Student: The target is fatty acid binding protein 6 from estrildid finches: MAFSGKYEFEGDENYDAFVQKIGLPSDKVEMGRNCKIVTEVVQNGNDFTWTQHFPGGRTTTNTFTVGKEADMETMGGKKFKATVKMEDGKLVADFPNYRHTAEICGGKLVEISTSSGVVYKRTSKKIA

The starting binder is a nanobody: EVQLVESGGGLVQAGGSLRLSCVASGIELSFFALAWYRQPPGNERDWVATIMEYLEFYADSVKGRFTVSRDNAKNTLYLQMNSLEPEDTATYYCWDPFENIWGQGTLVTVSS

Folding the sequences together gives this model.
């Protein structure tokens, strides 16, 4: 319930520092800048349906239950496994050298990606 | 003991295919992003491809011919190289930017 809603990207912090770490050429960096993802979340207790709508019409939908390993899929069809935990009101996923968290703060969806001391933050406003 | 080891290089005729592997030992490959670079003889190291969490990026010179992929269960990054051209001749390196480690390289030679 707390996460349920439709959220539209409104801003980020540290995009340049984060993408510089991965060594992409500048034209590829600009292709990803200000990507206006719309995130649609349906929460029923510990069960989540997390849908991302990318510019250009692509959509990725993942389902997971907090604390249980889930089969997930990237926009490009790459499969991976993840266990999403709930810690202090935040959804948390840990991977090798990568931590992703999501929380509701002031009615907005705040997502933080952390790797090797570099912190990238995305904020999305609720639109439905 | 922490290292990345590339393999799969060799001599191939133009138009041929090779699949390169990069196996990590002593660490798990970083989740978010991994990359392939190449160093043509006598030249600087050039970016080839990057695989991210949900995106793949390719240098224009290899787009449509090369495919980067990973198998987390095998702790391995791959580069499938099709329609090889003599200009693809280089030592190929894998890179984990978050561990900041490179492999030793594997030589690919494409003959006409």
């Amino acid at each position: 319930m707390a996460f349920s809603g439709k959220y539209e990207f409104e801003g980020d912090e540290n995009y340049d520092a984060f993408v510089q770490k991965i060594g992409l050429p500048s034209d590829k960096v600009e292709m990803g800048r200000n990507c206006k993802i719309v995130t649609e979340v349906v929460q029923n207790g510990n069960d989540f349906t997390w849908t991302q709508h990318f510019p250009g019409g692509r959509t990725t939908t993942n389902t997971f239950t907090v604390g249980k390993e889930a089969d997930m899929e990237t926009m490009g069809g790459k499969k991976f496994k993840a266990t999403v935990k709930m810690e202090d009101g935040k959804l948390v996923a840990d991977f090798p050298n990568y931590r992703h968290t999501a929380e509701i703060c002031g009615g907005k969806l705040v997502e933080i990606s952390t790797s090797s001391g570099v912190v990238y933050k995305r904020t999305s406003k609720k639109i439905a | 003991e922490v290292q990345l080891v590339e393999s799969g290089g060799g001599l191939v005729q133009a138009g041929g295919s090779l699949r390169l592997s990069c196996v990590a030992s002593g660490i798990e490959l970083s989740f978010f992003a991994l990359a392939w670079y190449r160093q043509p003889p006598g030249n600087e190291r050039d970016w080839v491809a990057t695989i991210m969490e949900y995106l793949e990026f390719y240098a224009d010179s290899v787009k449509g011919r090369f495919t980067v992929s990973r198998d987390n269960a095998k702790n391995t990054l791959y580069l499938q190289m099709n329609s090889l051209e003599p200009e693809d001749t280089a030592t190929y390196y894998c890179w984990d930017p978050f561990e900041n480690i490179w492999g030793q390289g594997t030589l690919v030679t494409v003959s006409s």

How does it sit?

Tutor: Numbering each chain sequentially, the binder's Phe31 in CDR1 lies against the target's Phe80, Phe95 and Tyr98. Its Phe32, Ala33, Met52, Trp95, Pro97 and Phe98 gather around Ile22 on a target helix, while Trp47, Thr50 and Phe57 cover the target's Leu24. Every structure and outcome here is computed, and nothing has been measured. Each round mutates the best binder so far, called the reference.

Student: Tighter or looser predicted binding with glutamine in place of Ala33 and isoleucine in place of Glu56?

Tutor: Looser, with no reliable pose. Ala33 touches the target's Ile22, where glutamine may not fit, and isoleucine cannot keep Glu56's salt bridge to the target's Lys78. Either could be responsible.

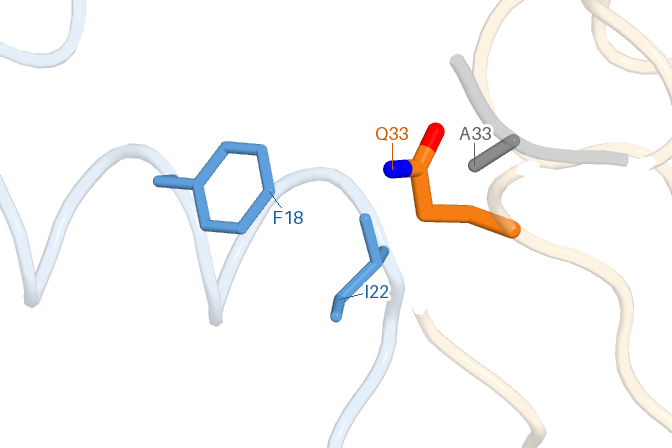
Glutamine in place of Ala33 near Phe18 and Ile22, with the old side chain gray, the new orange and target residues blue. Throughout, dashed lines are the polar contacts of just the one model drawn; the text goes by what most predictions agree on, which may be fewer bonds.

Student: Verdict on alanine in place of Phe32 and tryptophan in place of Phe98?

Tutor: Highly detrimental in the prediction, and no convincing complex forms. Both rings rest on the target's Ile22 in the reference. Alanine probably leaves a hollow, while tryptophan may crowd the space beside the target's Lys21 and Ser115.

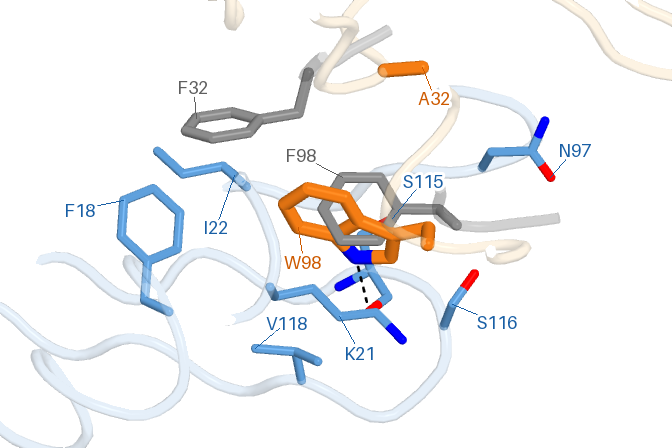
Tryptophan in place of Phe98 and alanine in place of Phe32, near target Phe18, Ile22 and Ser115.

Student: Tell me what glycine in place of Glu53 and valine in place of Phe98 do to predicted affinity.

Tutor: They lower it, leaving the pose uncertain. Glycine has no side chain to replace Glu53's hydrogen bond with the target's Tyr98, and valine probably cannot span the surface that Phe98 covers.

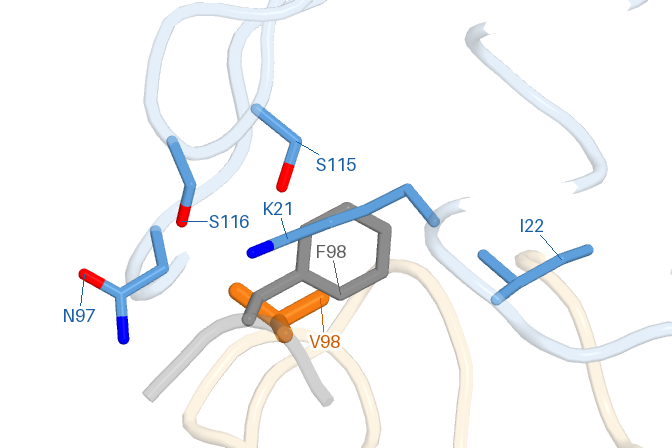
Valine in place of Phe98, near target Lys21, Ile22 and Ser115.

Student: Do leucine in place of Ala33 and phenylalanine in place of Tyr54 make a better predicted binder?

Tutor: No, a much worse one, without a dependable pose. Tyr54 only grazes the target around Met75 and loses just a hydroxyl, so I suspect crowding between leucine and the target's Ile22.

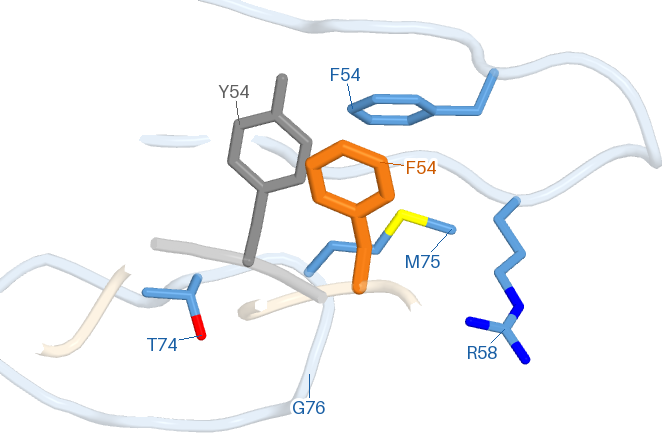
Phenylalanine in place of Tyr54, near target Thr74, Met75 and Gly76.

Student: Tighter or looser in the model with tyrosine in place of both Leu29 and Phe31, and tryptophan in place of Thr50?

Tutor: Far looser, and the placement is unresolved. Leu29 only brushes the target, but Phe31's aromatic surroundings may not suit a hydroxyl, and tryptophan may overfill Thr50's spot against the target's Leu24.

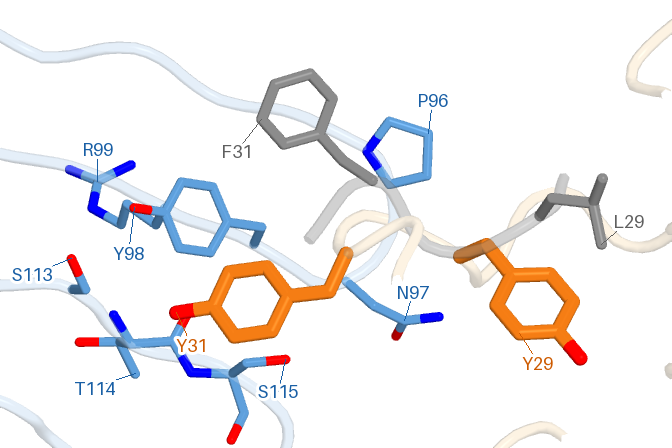
Tyrosine in place of Phe31 and Leu29, overlaid on the reference pose near target Pro96, Asn97 and Tyr98.

Student: Verdict on tryptophan in place of both Phe32 and Tyr54, and arginine in place of Leu55?

Tutor: Beneficial, as predicted, and this becomes the reference. Trp32 gives up the target's Ile22 but keeps Phe18 and Tyr98 and reaches Ser113, Thr114, Ser115 and Tyr120. Trp54 settles against the target's Ile37 and Met75, while Arg55 loses the leucine's hold on Met75 and makes little contact. The binder's Met52 and Phe98 also gain the target's Phe18. Broader packing plausibly helps, though no single mutation can take the credit.

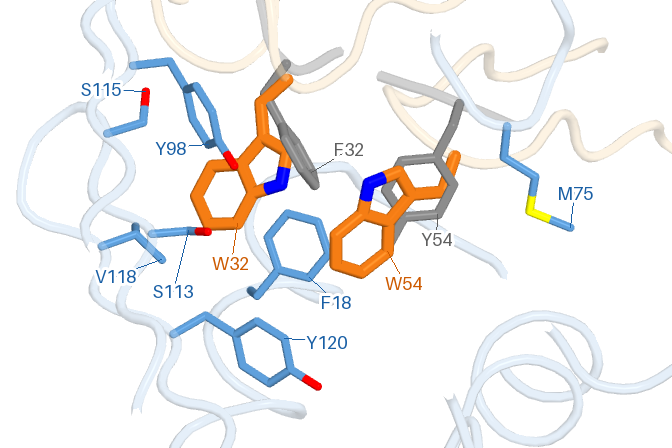
Tryptophan in place of Phe32 and Tyr54, near target Phe18, Met75, Tyr98 and Tyr120.

Student: Tell me what alanine in place of Trp95 and leucine in place of Pro97 do to modelled affinity.

Tutor: They lower it sharply, and no trustworthy pose remains. Both original residues lean on the target's Ile22. Alanine removes a broad nonpolar surface, and losing proline may relax CDR3's shape.

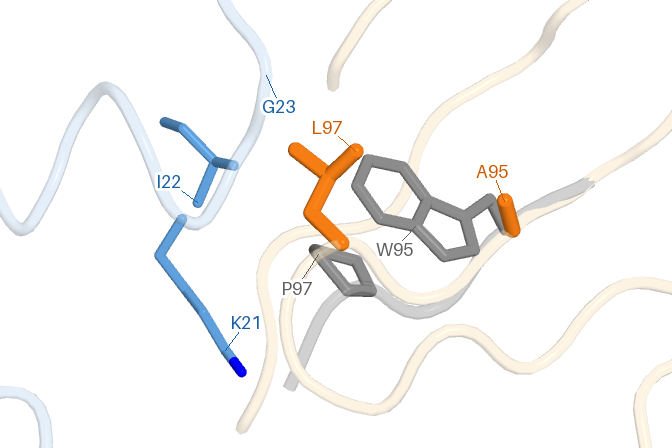
Leucine in place of Pro97 and alanine in place of Trp95, overlaid on the reference pose near target Lys21, Ile22 and Gly23.

Student: Do phenylalanine in place of Trp32 and arginine in place of Glu99 improve predicted binding?

Tutor: No, it's about the same, so the reference stays. Phe32 regains the target's Ile22 but loses Tyr120 and the stretch from Ser113 to Ser115. Arg99 rests against the target's Asn97, where glutamate made a hydrogen bond. Either ring seems workable at position 32, unless the two mutations offset each other.

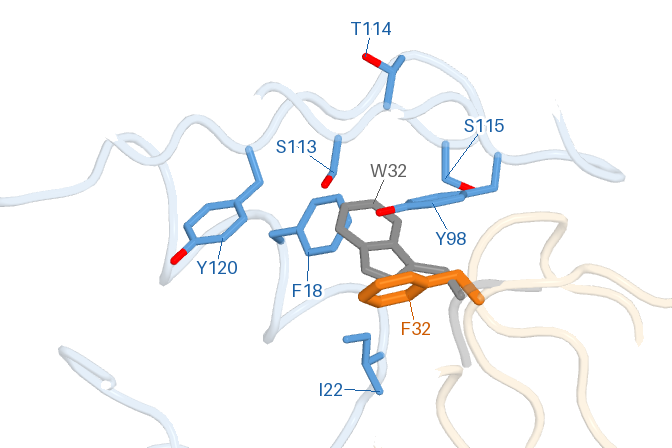
Phenylalanine in place of Trp32, near target Phe18, Ile22, Tyr98 and Tyr120.

Student: Tighter or looser predicted binding with leucine in place of both Phe31 and Ile51, and tyrosine in place of Thr50?

Tutor: Much looser, with no settled pose. Leucine lacks Phe31's flat face for the target's aromatic rings, and tyrosine again puts bulk beside the target's Leu24. Ile51 has no consistent contact to lose.

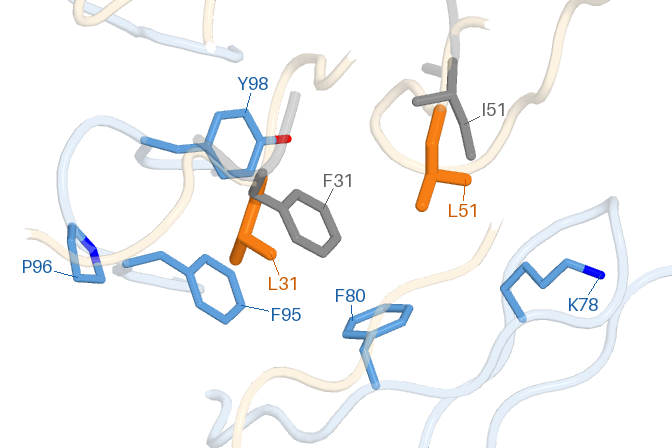
Leucine in place of Phe31 and Ile51, with target Phe80, Phe95 and Tyr98.

Student: Verdict on valine in place of Leu29 and leucine in place of Phe98?

Tutor: Strongly detrimental in the model, which cannot place the binder confidently. Leu29 is peripheral, whereas Phe98 fits among the target's Phe18, Lys21, Ile22, Ser115 and Ser116. That spot may need a particular shape as well as a hydrophobic side chain.

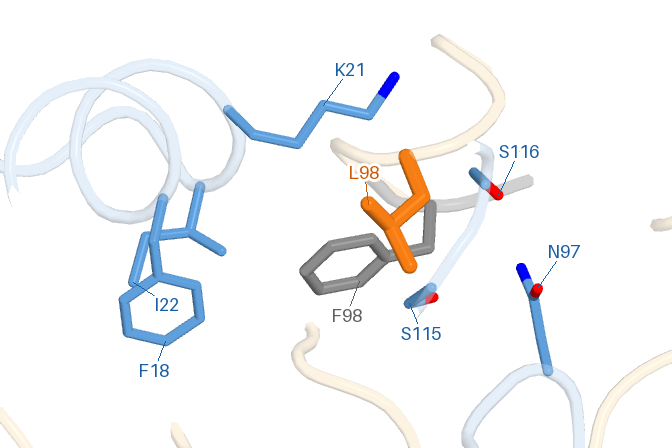
Leucine in place of Phe98, overlaid on the reference pose near target Phe18, Ile22 and Ser115.

Student: Tell me what proline in place of Ser30 and tryptophan in place of Phe57 do to computed affinity.

Tutor: They lower it greatly, and the binder shifts. Ser30 only skims the target, but Pro30 takes over the target's Phe80, Phe95 and Tyr98. The binder's Phe31 loses Phe80, Phe95 and its backbone hydrogen bond to the target's Pro96. Trp57 keeps the target's Leu24, trading Lys28 for Ile22 and Met31. The new contacts apparently don't compensate for displacing Phe31.

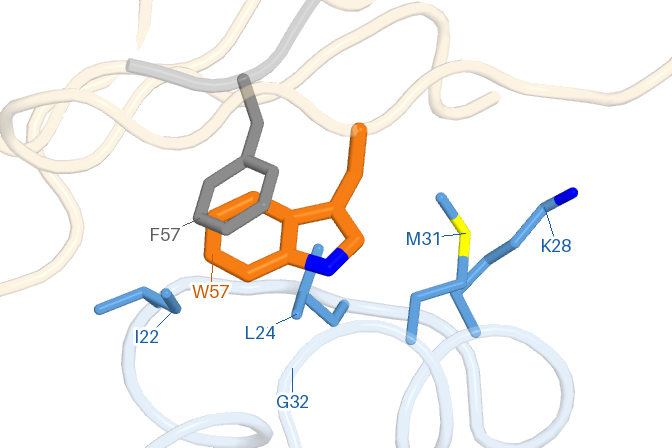
Tryptophan in place of Phe57, near target Ile22, Leu24, Lys28 and Met31.

Student: Do tyrosine in place of Phe31 and leucine in place of Met52 make a better predicted binder?

Tutor: No, a far worse one, lacking a credible pose. Tyrosine again brings a hydroxyl toward the target's Phe80 and Phe95. Branched leucine may also fit the target's Phe18 and Ile22 less well than flexible methionine.

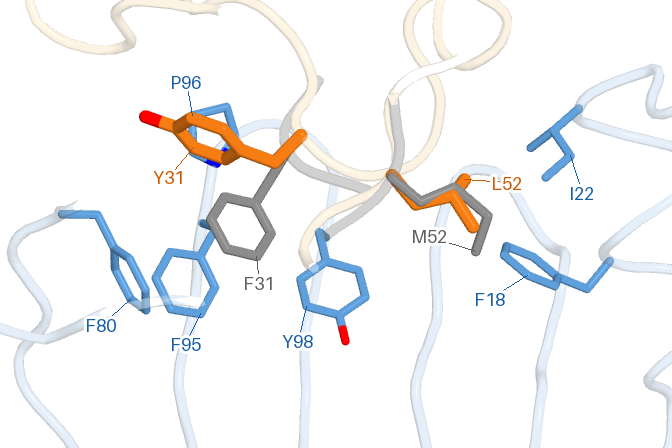
Tyrosine in place of Phe31 and leucine in place of Met52, overlaid on the reference pose near target Phe18, Ile22, Phe80 and Phe95.

Student: Tighter or looser in the model with leucine in place of Pro97 and aspartate in place of Glu99?

Tutor: Far looser, with the pose in doubt. Proline's fit against the target's Ile22 is again at stake, and the shorter aspartate might miss Glu99's hydrogen bond to the target's Asn97.

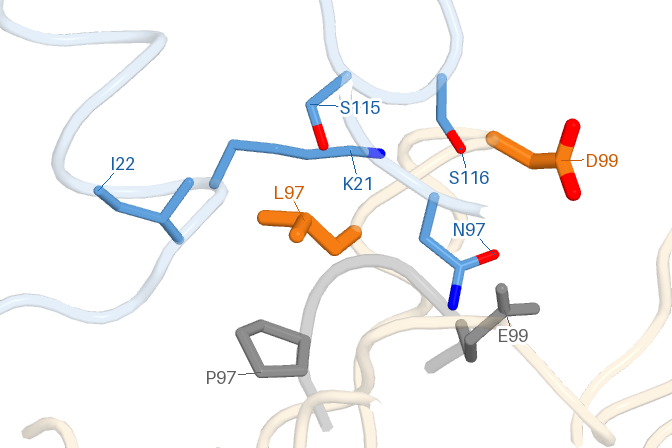
Leucine in place of Pro97 and aspartate in place of Glu99, near target Ile22 and Asn97.

Student: Verdict on threonine in place of Glu28 and asparagine in place of Glu99?

Tutor: Beneficial in the prediction, and both carry into the new reference. Thr28 still touches the target's Pro96, and Asn99 still hydrogen-bonds to the target's Asn97, so a shorter side chain can reach. The contacts don't explain the gain, though shedding negative charge might contribute.

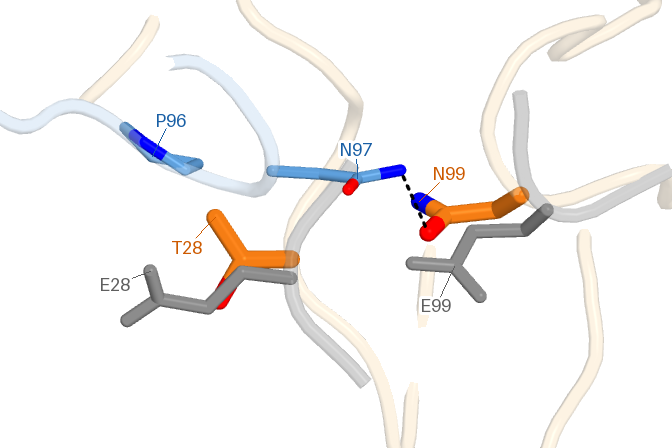
Threonine in place of Glu28 and asparagine in place of Glu99, near target Pro96 and Asn97.

Student: Tell me what tryptophan in place of Phe31 and phenylalanine in place of Tyr58 do to predicted affinity.

Tutor: They raise it, and the reference takes both. Trp31 keeps the target's Phe80, Phe95 and Tyr98 and the backbone bond to Pro96. Phe58 only grazes the target's Lys28, losing the backbone hydrogen bond Tyr58 made. The larger ring at 31 may fill its site better, which would make size an unlikely problem for tyrosine there, but neither mutation is tested alone.

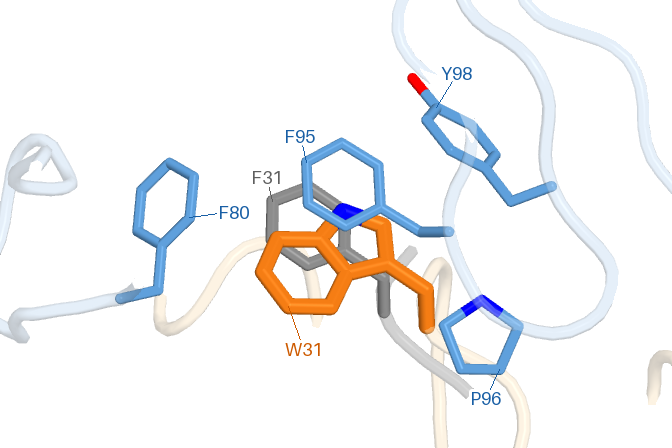
Tryptophan in place of Phe31, near target Phe80, Phe95, Pro96 and Tyr98.

Student: Do leucine in place of Ala33 and glutamate in place of Trp54 improve modelled binding?

Tutor: No, they make it much worse, with no clear pose. Trp54 now only brushes the target's Thr74 and Gly76, so suspicion again falls on bulk against the target's Ile22, although the added charge could matter.

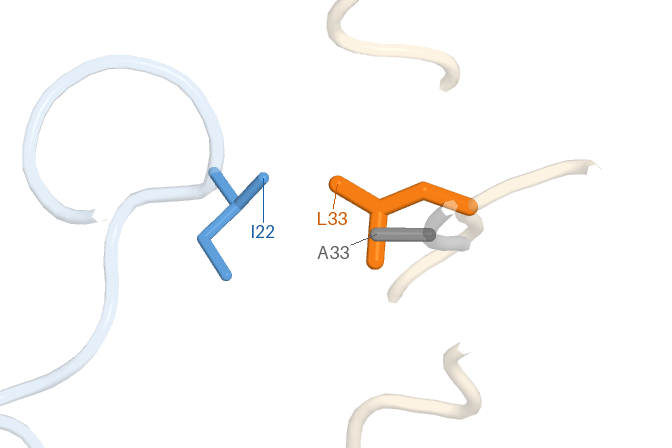
Leucine in place of Ala33, overlaid on the reference pose beside target Ile22.

Student: Tighter or looser predicted binding with arginine in place of Thr28 and glutamate in place of Pro97?

Tutor: Much looser, and no firm pose emerges. Arginine replaces a small residue beside the target's Pro96, while glutamate trades proline's rigid ring for a flexible, charged chain beside the target's nonpolar Ile22.

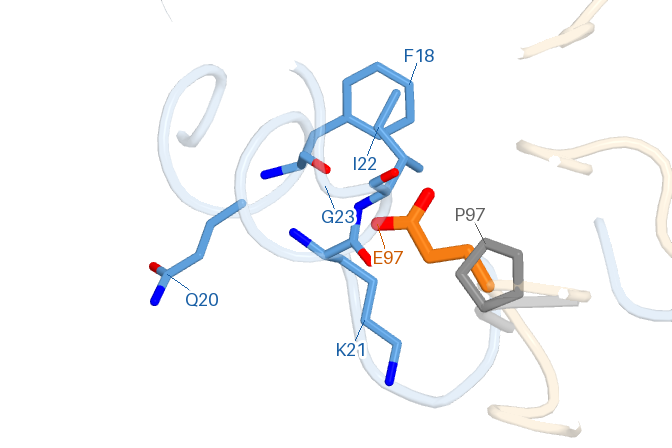
Glutamate in place of Pro97, overlaid on the reference pose near target Lys21, Ile22 and Gly23.

Student: Verdict on leucine in place of Ser30 and alanine in place of Pro97?

Tutor: Very detrimental as modelled, with no reliable placement. Ser30 has only glancing contacts. Since large, charged and now small replacements for Pro97 all accompany losses, its ring probably matters for holding CDR3 against the target's Ile22.

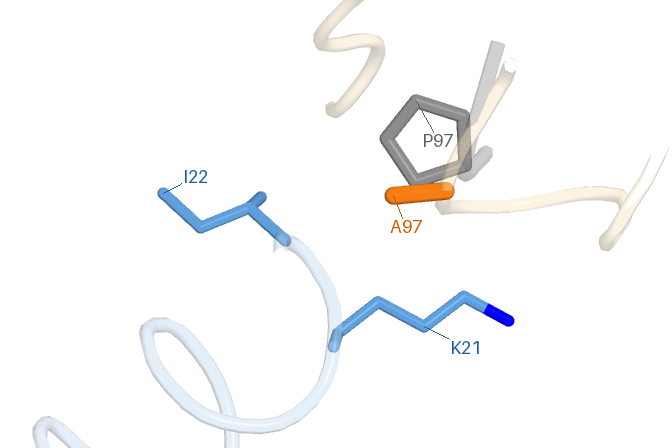
Alanine in place of Pro97, overlaid on the reference pose near target Lys21 and Ile22.

Student: Tell me what aspartate in place of Trp32, leucine in place of Met52 and asparagine in place of Trp54 do to predicted affinity.

Tutor: They lower it steeply, and the pose changes. Asp32 leaves tryptophan's site by the target's Phe18 and Tyr98 to hydrogen-bond with Thr74 and Gly76. Asn54 reaches the target's Phe54, Arg58 and Met75, and Leu52 keeps Phe18 and adds Ile22. The binder's Trp31 loses the target's Phe80 and Phe95. New polar contacts seem a poor exchange for that aromatic packing.

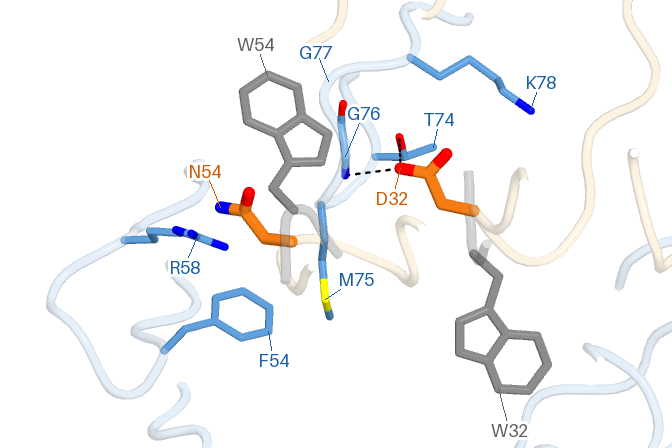
Aspartate in place of Trp32 and asparagine in place of Trp54, near target Arg58, Thr74 and Gly76, with the reference overlaid on the variant's pose.

Student: Which design comes out best overall?

Tutor: The one carrying Thr28, Trp31, Trp32, Trp54, Arg55, Phe58 and Asn99. It has a confidently modelled interface and is predicted to bind far better than the start: EVQLVESGGGLVQAGGSLRLSCVASGITLSWWALAWYRQPPGNERDWVATIMEWREFFADSVKGRFTVSRDNAKNTLYLQMNSLEPEDTATYYCWDPFNNIWGQGTLVTVSS

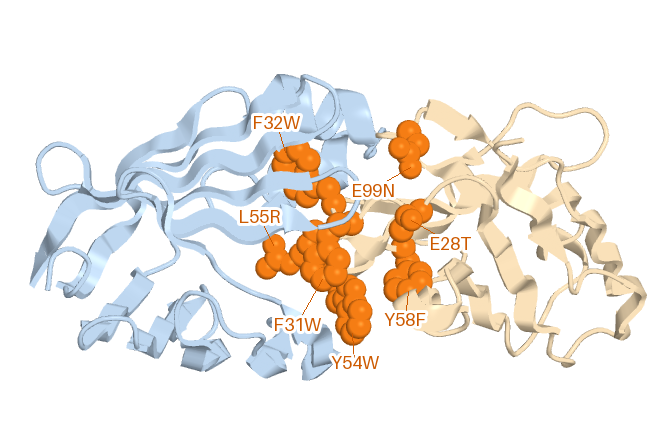
The final complex, with the target pale blue, the binder pale orange and side chains that differ from the start as orange spheres.

Student: So what does this target want from a binder?

Tutor: The predictions favor aromatic rings at binder positions 31 and 32, tryptophan or phenylalanine at each. The first meets the target's Phe80, Phe95 and Tyr98, and the second its Phe18 and Tyr98. Around the target's Ile22 they favor keeping small Ala33, rigid Pro97 and aromatic Trp95 and Phe98, with Met52 against the target's Phe18. The binder's Trp47, Thr50 and Phe57 cover the target's Leu24, and its Asp60 forms a salt bridge with the target's Lys28. At the edge, neutral polar residues suit binder positions 28 and 99, beside the target's Pro96 and Asn97.

They disfavor bulk at binder positions 33 and 50, tyrosine or leucine at 31, losing the ring at 32, replacing Pro97 or Phe98, and shifts that pull residue 31 off its aromatic partners. Because the mutations always come in groups, each preference is an inference.